Engineer: Bacterial single-stranded DNA-binding protein presents a site where aromatic rings and valines lie among charged and polar side chains, spread over strands and loops. How does a small helical binder cover the greasy parts while accommodating the charges?

The target sequence: MWNNRVILSGNLVKDVEVKVTEGESSKHVANFTVAVQRPQSKDAVADFINCVAWGQPADYLGQYGKKGSHITIEGELRTRNYERDGQKVYVTEIYVSSCHVEKKKDIEESMEEE

The starting minibinder: SMSYKEMFEAFANGEEPTVEAYFGALQYIAQPGSKISEKMLDKYFDAQDAFLDNLTDEQEEILYG

Co-folded model of the target and the binder:
């Protein structure tokens, strides 16, 4: 079978909000962005990665995914496009199959205890 | 035609609640080195929430099939 798998870790740029689709069956979806640091960049450049989660992963992120949270996701790359009046716009997104939100450590609390 | 930066700004300001402008905004944010203020990012995320909460049937089909 064809391989299409992405695994990355980064930080949420905002709280994740879950939406319910209006179609024949209501489905939960979360559209969110992850900031991913380039490990060898001298300029501390981050890449903003667009992600989509459906169902249980979406609900999990809606409950635990806060601005600044460090997360690890696994999913597949998908591209979408939309054409209007001869103009095409392309988007690449990660469709999330699983994710994990690391609990935020209070840096002040850690410094005081250690 | 609008540049990705113009699509981002129009979308973030609520002026172009369209799939085209949304996709352009997503692409603009994804570009390395884009200089987007925290204030404009906040506006964009507010606009994203509003747009996704108020999709037409056609827009929902395009986005979520």
């Amino acid at each position: 079978m064809w391989n299409n798998r992405v695994i990355l870790s980064g930080n949420l740029v905002k709280d994740v909000e879950v939406k319910v689709t209006e179609g024949e069956s209501s489905k939960h979806v979360a559209n969110f962005t992850v900031a991913v640091q380039r490990p060898q960049s001298k300029d501390a450049v981050a890449d903003f990665i667009n992600c989509v989660a459906w169902g249980q992963p979406a609900d999990y992120l809606g409950q635990y995914g806060k601005k600044g949270s460090h997360i690890t996701i696994e999913g597949e790359l998908r591209t979408r496009n939309y054409e209007r009046d001869g103009q095409k716009v392309y988007v690449t997104e990660i469709y999330v199959s699983s994710c994990h939100v690391e609990k935020k450590k209070d840096i002040e609390e850690s410094m005081e205890e250690e | 035609s609008m540049s990705y930066k113009e699509m981002f700004e129009a979308f973030a300001n609520g002026e172009e609640p369209t799939v085209e402008a949304y996709f352009g905004a997503l692409q603009y944010i994804a570009q390395p080195g884009s200089k987007i203020s925290e204030k404009m990012l906040d506006k964009y995320f507010d606009a994203q929430d509003a747009f996704l909460d108020n999709l037409t049937d056609e827009q929902e089909e395009i986005l979520y099939g």

Analyst: We can take it one candidate at a time, comparing each with the reference, the best design so far. All structures and binding outcomes here are computed, and none is measured in an assay.

Engineer: What does I29V do in the binder's second helix?

Analyst: It is predicted to be harmless, with no gain either. Valine rests against the target's F48 as isoleucine does, and binder L41 also meets that ring. The extra carbon seems dispensable, and the reference keeps I29.

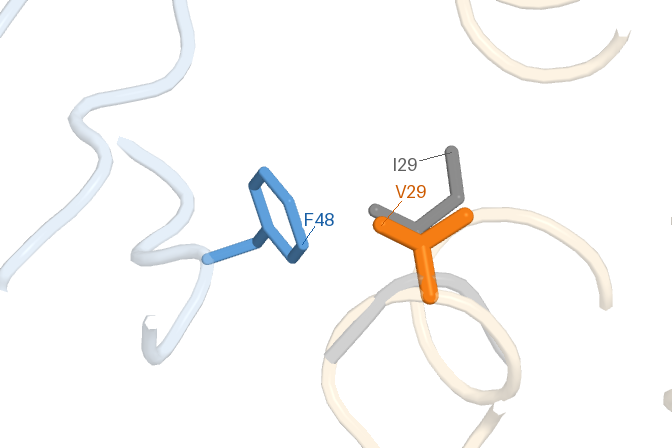
Binder replacement I29V beside target F48, with the old side chain gray, the new one orange and target residues blue. In every panel, a dashed line is a polar contact in that particular model; only those that persist from model to model count as bonds in the text.

Engineer: And I62Y, in the fourth helix?

Analyst: It scores below the reference. Isoleucine lies against the target's Y82, whereas the tyrosine version has no reliable placement. The larger ring may not fit there.

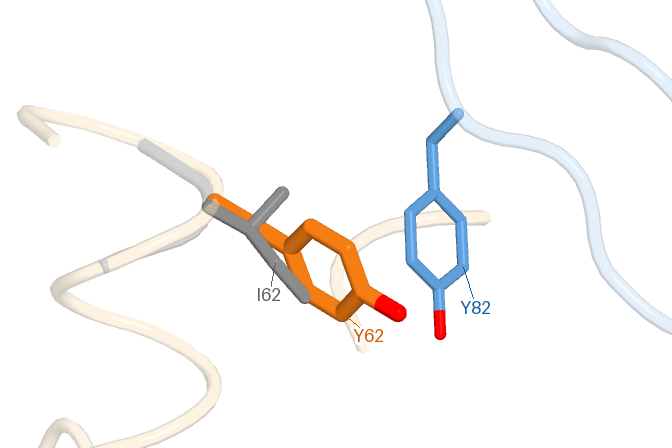
I62Y laid onto the earlier design's pose, with target Y82.

Engineer: What about E20D, in the second helix?

Analyst: Predicted affinity falls. Glutamate touches the target's Y82, and with aspartate the binding geometry becomes uncertain. A shorter chain probably offers the ring less carbon surface and brings the charge closer.

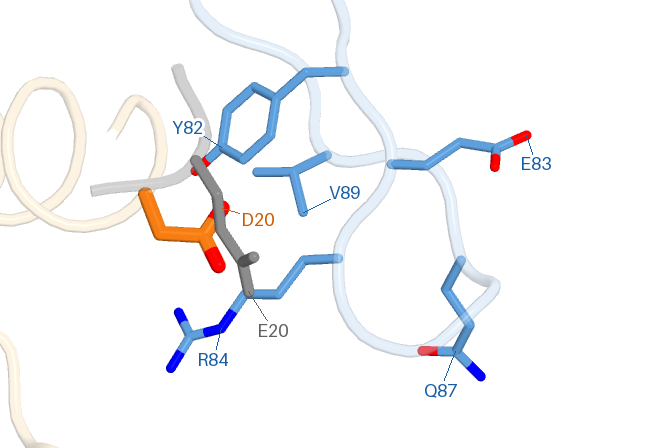
E20D among target Y82, R84, Q87 and V89.

Engineer: How does M7E fare in the first helix?

Analyst: The calculation disfavors it. Methionine covers the target's V89, and the glutamate version finds no dependable pose. A carboxylate is likely a poor partner for valine's hydrocarbon.

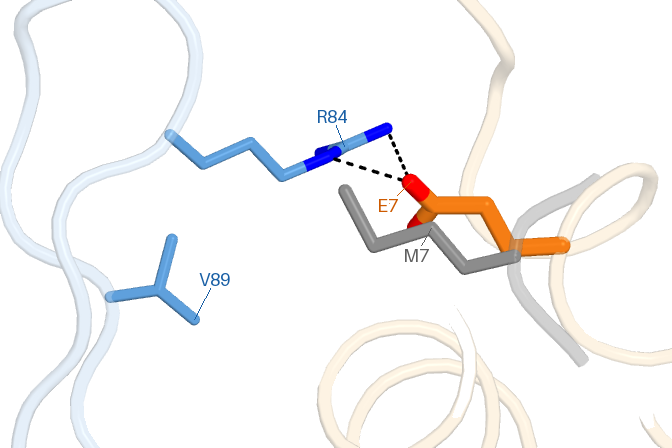
M7E with target R84 and V89.

Engineer: Back in the second helix, F23D?

Analyst: That is predicted to destabilize the complex. The phenylalanine spans target R80, N81, Y82, V89 and V91. With aspartate the complex cannot be modelled confidently, plausibly because a small charged group cannot replace that broad nonpolar cover.

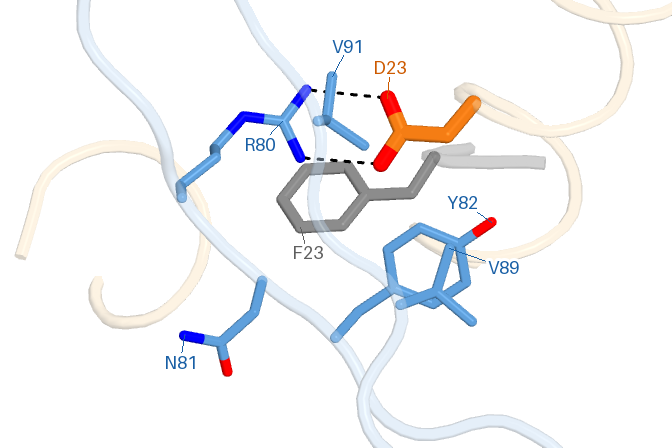
F23D facing target R80, N81, Y82, V89 and V91.

Engineer: What happens with Q27R+D49G?

Analyst: The pair is predicted to be harmful. Binder Q27 only grazes target Y90, while D49, in the third helix, forms salt bridges with target K14 and K19 despite the nearby negative E17. The candidate has no trustworthy pose. Glycine removes those bridges and could loosen the helix, but the arginine may share the blame.

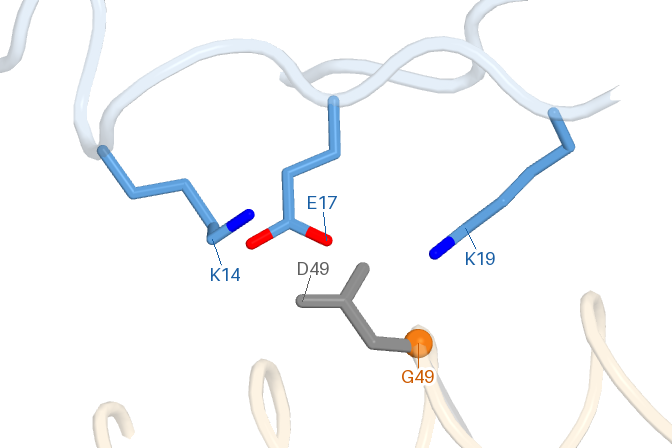
D49G laid onto the earlier design's pose, with target K14, E17 and K19.

Engineer: And L63Q, near the binder's end?

Analyst: It scores below the reference, and its placement is uncertain. L63 hydrogen-bonds to target R80 through its backbone, which glutamine could also do, so that contact doesn't explain the loss.

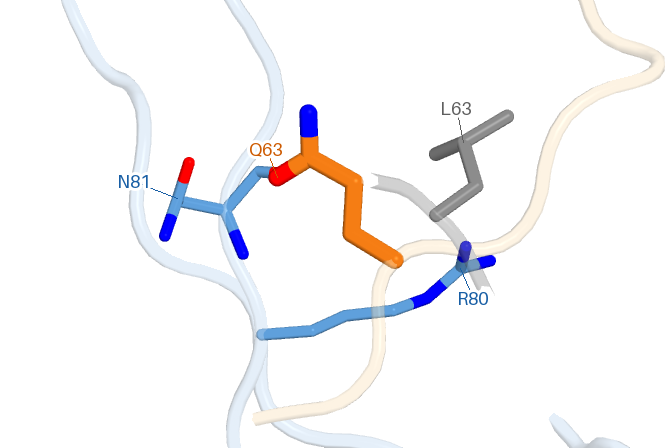
L63Q near target R80 and N81.

Engineer: What comes of P32E?

Analyst: Predicted affinity rises, and this becomes the reference. Proline only brushes the target's R38, and glutamate makes no persistent contact, so no new salt bridge accounts for the gain. Removing proline might ease the second helix, or the charge might help from a distance.

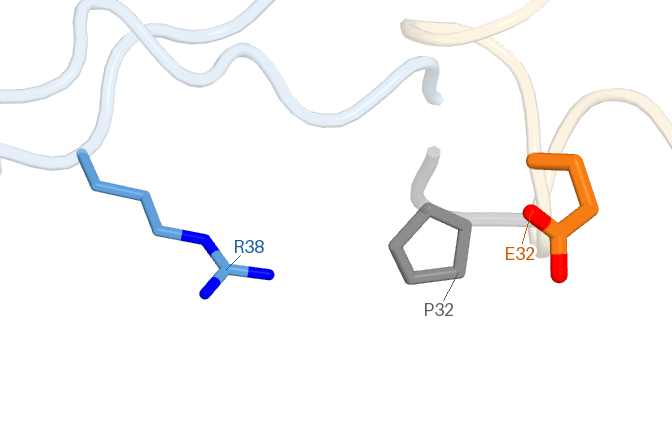
P32E with target R38.

Engineer: With E32 in place, how does V19Y+F45V do?

Analyst: It is strongly disfavored by the calculation. Binder V19 sits against target Y82, and F45 lies over target V13, K14 and T33. With both replaced, no pose is credible. Crowding at the first position or a gap at the second could be responsible.

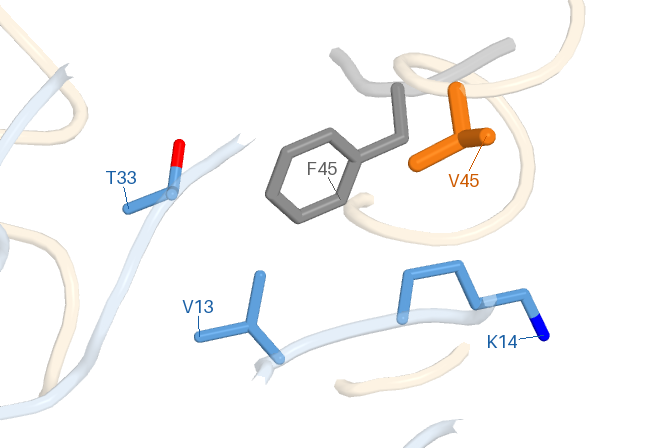
F45V over target V13, K14 and T33.

Engineer: And Y22F+L52A?

Analyst: Predicted affinity falls sharply. Binder Y22 skims the target's N31, and L52 presses against it. The candidate lacks a convincing pose, perhaps because alanine leaves a hollow, though the missing tyrosine hydroxyl could matter too.

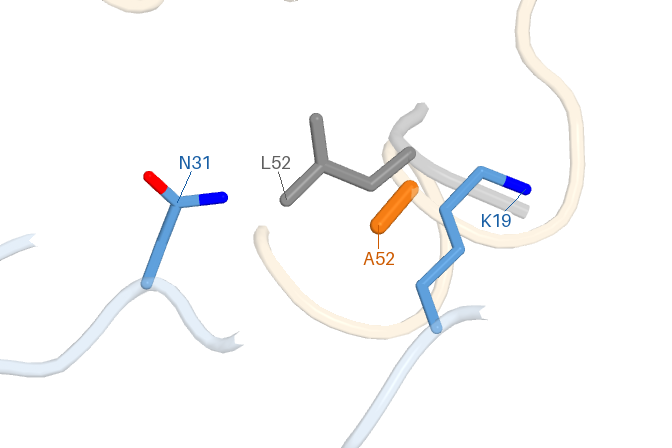
L52A beside target K19 and N31.

Engineer: What does I29V do now that the binder carries E32?

Analyst: It scores level with the reference. Either branched side chain reaches the target's F48, which again suggests some freedom in size. I29 stays.

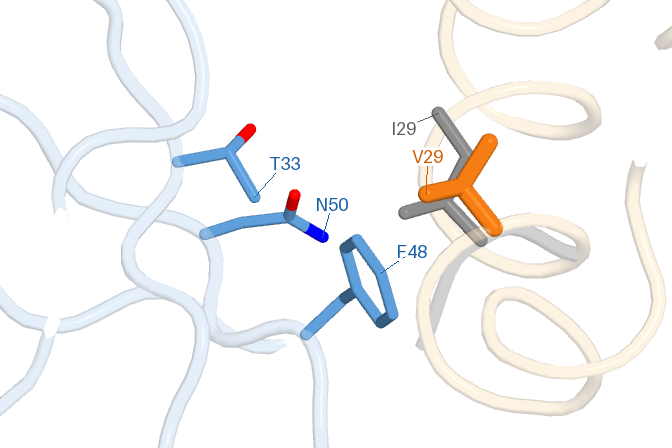
I29V with target T33, F48 and N50.

Engineer: What about L63A?

Analyst: It is predicted to be very harmful. The leucine's backbone bond to target R80 gives way to an uncertain pose. Since both glutamine and alanine fare worse, I infer that leucine's nonpolar bulk helps hold this end of the binder in position.

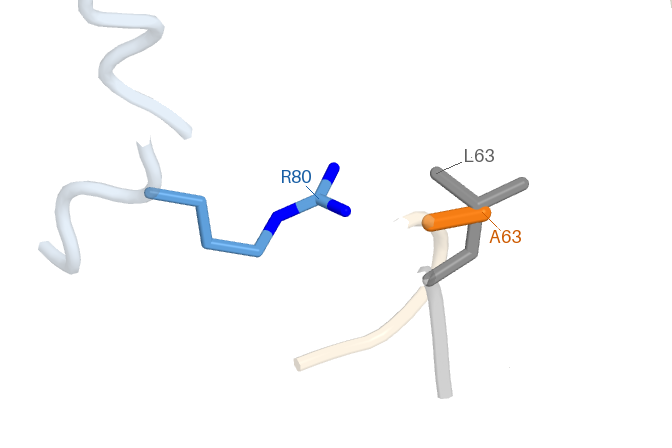
L63A near target R80.

Engineer: How does Y4F+E60Q compare?

Analyst: It scores above the reference, and both replacements are carried forward. In the first helix, phenylalanine keeps tyrosine's contact with target V89. In the fourth, glutamine keeps glutamate's contacts with target T21 and E22, including a hydrogen bond to the E22 backbone. Removing a charge beside that acidic residue could help, as could dropping a hydroxyl near valine, but neither is isolated. The gain comes even though binder D57 now lies near the like charge of target E22.

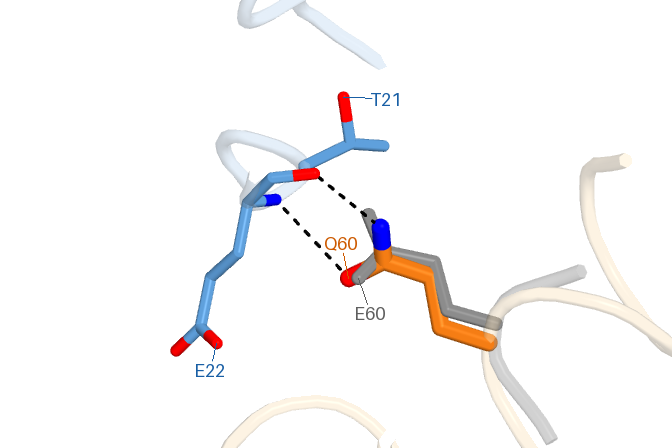
E60Q beside target T21 and E22.

Engineer: And E20L?

Analyst: It is predicted to stabilize the complex greatly, and it becomes the reference. Where glutamate touches only target Y82, leucine also reaches Q87 and V89. Its branched hydrocarbon probably fills this largely nonpolar patch without the cost of taking a charge out of water. Elsewhere, binder D49 comes into contact with target E17.

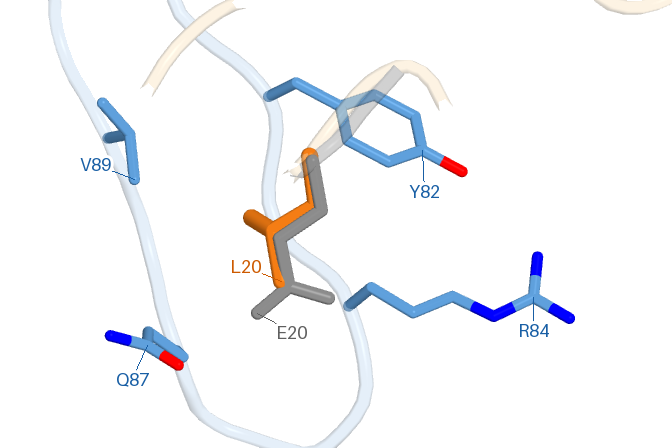
E20L among target Y82, R84, Q87 and V89.

Engineer: In the third helix, what does E38K+D53W do?

Analyst: The calculation disfavors the pair. Binder E38 forms a salt bridge with target K67, and lysine sets like charges together instead. D53 hardly reaches target K19, and tryptophan only brushes K19 and V18. Binder D42 also loses its bridge to K67, L41 leaves target F48, and L26 loses its backbone bond to target N50, although binder E58 gains a bridge to target R84. Charge reversal is a plausible cause, but tryptophan's share is unknown.

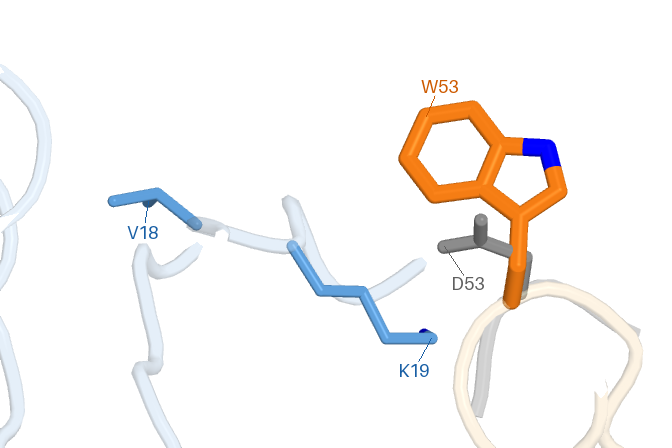
D53W near target V18 and K19.

Engineer: What about L20E+Q60E?

Analyst: This scores far below the reference. E20 keeps target Y82 and forms a salt bridge with R84, but gives up leucine's contacts with Q87 and V89. E60 keeps the bond to the target's E22 backbone, loses T21 and puts a negative charge near E22. The new bridge apparently cannot offset the combined losses.

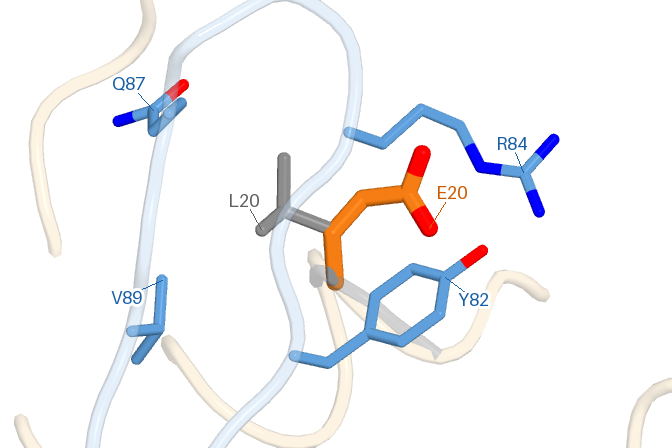
L20E with target Y82, R84, Q87 and V89.

Engineer: And Y22N, in the second helix?

Analyst: Predicted affinity falls. Tyrosine's light touch on target N31 disappears, along with the bond from binder L26 to target N50 and the bridge from binder E38 to target K67. Binder Q27 gains contact with target Y90, and D46 and D49 with target K14. These scattered shifts suggest that the ring supports the arrangement of the binder's helices.

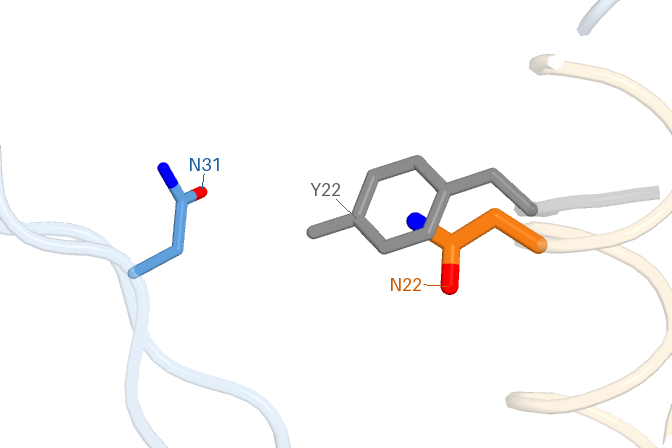
Y22N near target N31.

Engineer: What does L20D do?

Analyst: It is predicted to destabilize the complex severely. Aspartate retains only target Y82, losing Q87 and V89. Binder M7 loses those same partners, and M2 loses its backbone bond to Q87. Leucine thus seems to support the neighboring contacts as well as its own.

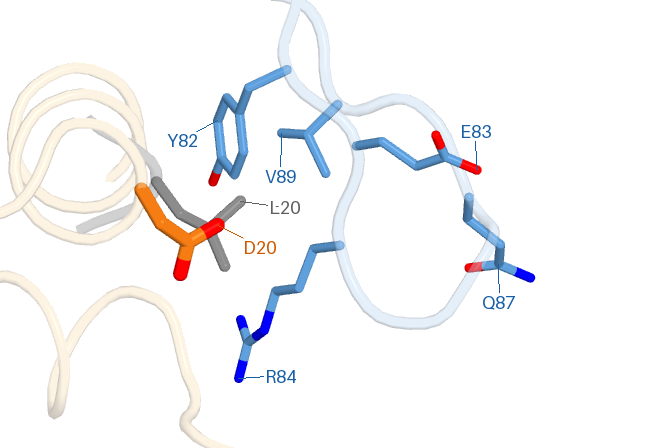
L20D among target Y82, R84, Q87 and V89.

Engineer: And Q60K?

Analyst: It is predicted to be harmful. Glutamine touches target T21 and bonds to the E22 backbone, while lysine holds no lasting contact, and binder Y64 loses its packing against target N31. A well-placed hydrogen bond appears more useful here than a charge opposite to that of target E22.

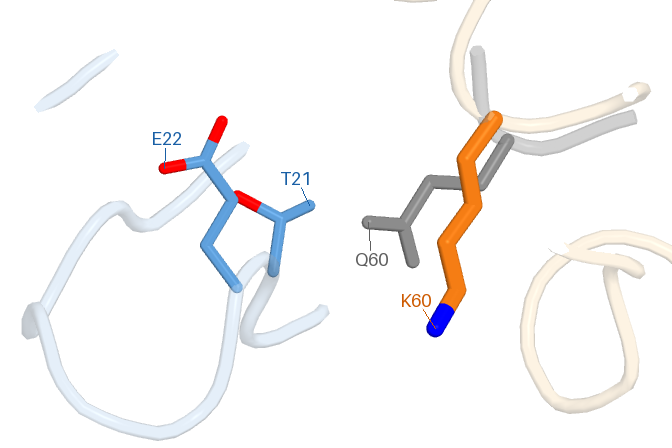
Q60K beside target T21 and E22.

Engineer: Which design comes out best overall?

Analyst: The one carrying Y4F+E20L+P32E+E60Q. It scores far above the start, and its interface is modelled with confidence.

Its sequence: SMSFKEMFEAFANGEEPTVLAYFGALQYIAQEGSKISEKMLDKYFDAQDAFLDNLTDEQQEILYG

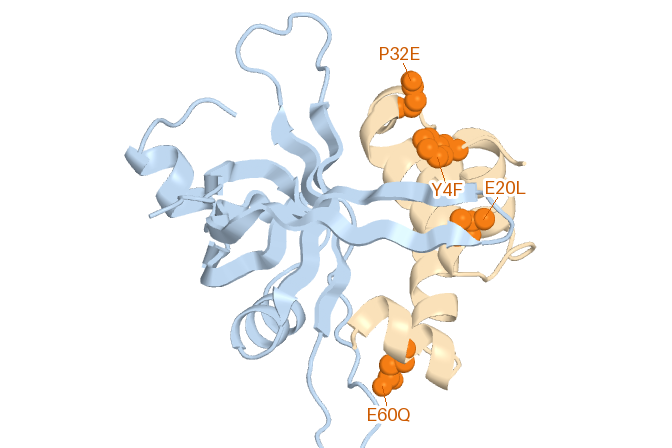
The whole final complex, with the target pale blue, the binder pale orange and side chains that differ from the start as orange spheres.

Engineer: So what does this target want from a binder?

Analyst: The predictions chiefly favor nonpolar cover over the target patch around Y82, Q87, V89 and V91. Binder L20 and F23 are central, with F4, M7, V19 and I62 around them. Acidic side chains at binder positions 7, 20 and 23 are disfavored, as is tyrosine at 62.

Along the strands, binder L26 meets target N50 and V91, and either isoleucine or valine at binder position 29 suits target F48. Binder F45 covers target V13, K14 and T33, L52 meets target K19 and N31, and Y64 spans target T21, V29, N31 and W54. Shrinking F45 or L52 is disfavored, though only in paired replacements.

Charge seems best placed opposite the target's lysines, with binder E38 and D42 at K67 and D49 at K14, although the evidence again comes from paired replacements. Beside target T21 and E22, the favored design has a neutral hydrogen-bonding glutamine at binder position 60, and lysine does worse.

Finally, the calculation favors glutamate over proline at binder position 32, and keeping binder Y22 and L63. Their side chains make little direct contact with the target, so a sparse contact is no assurance that a residue can be replaced freely.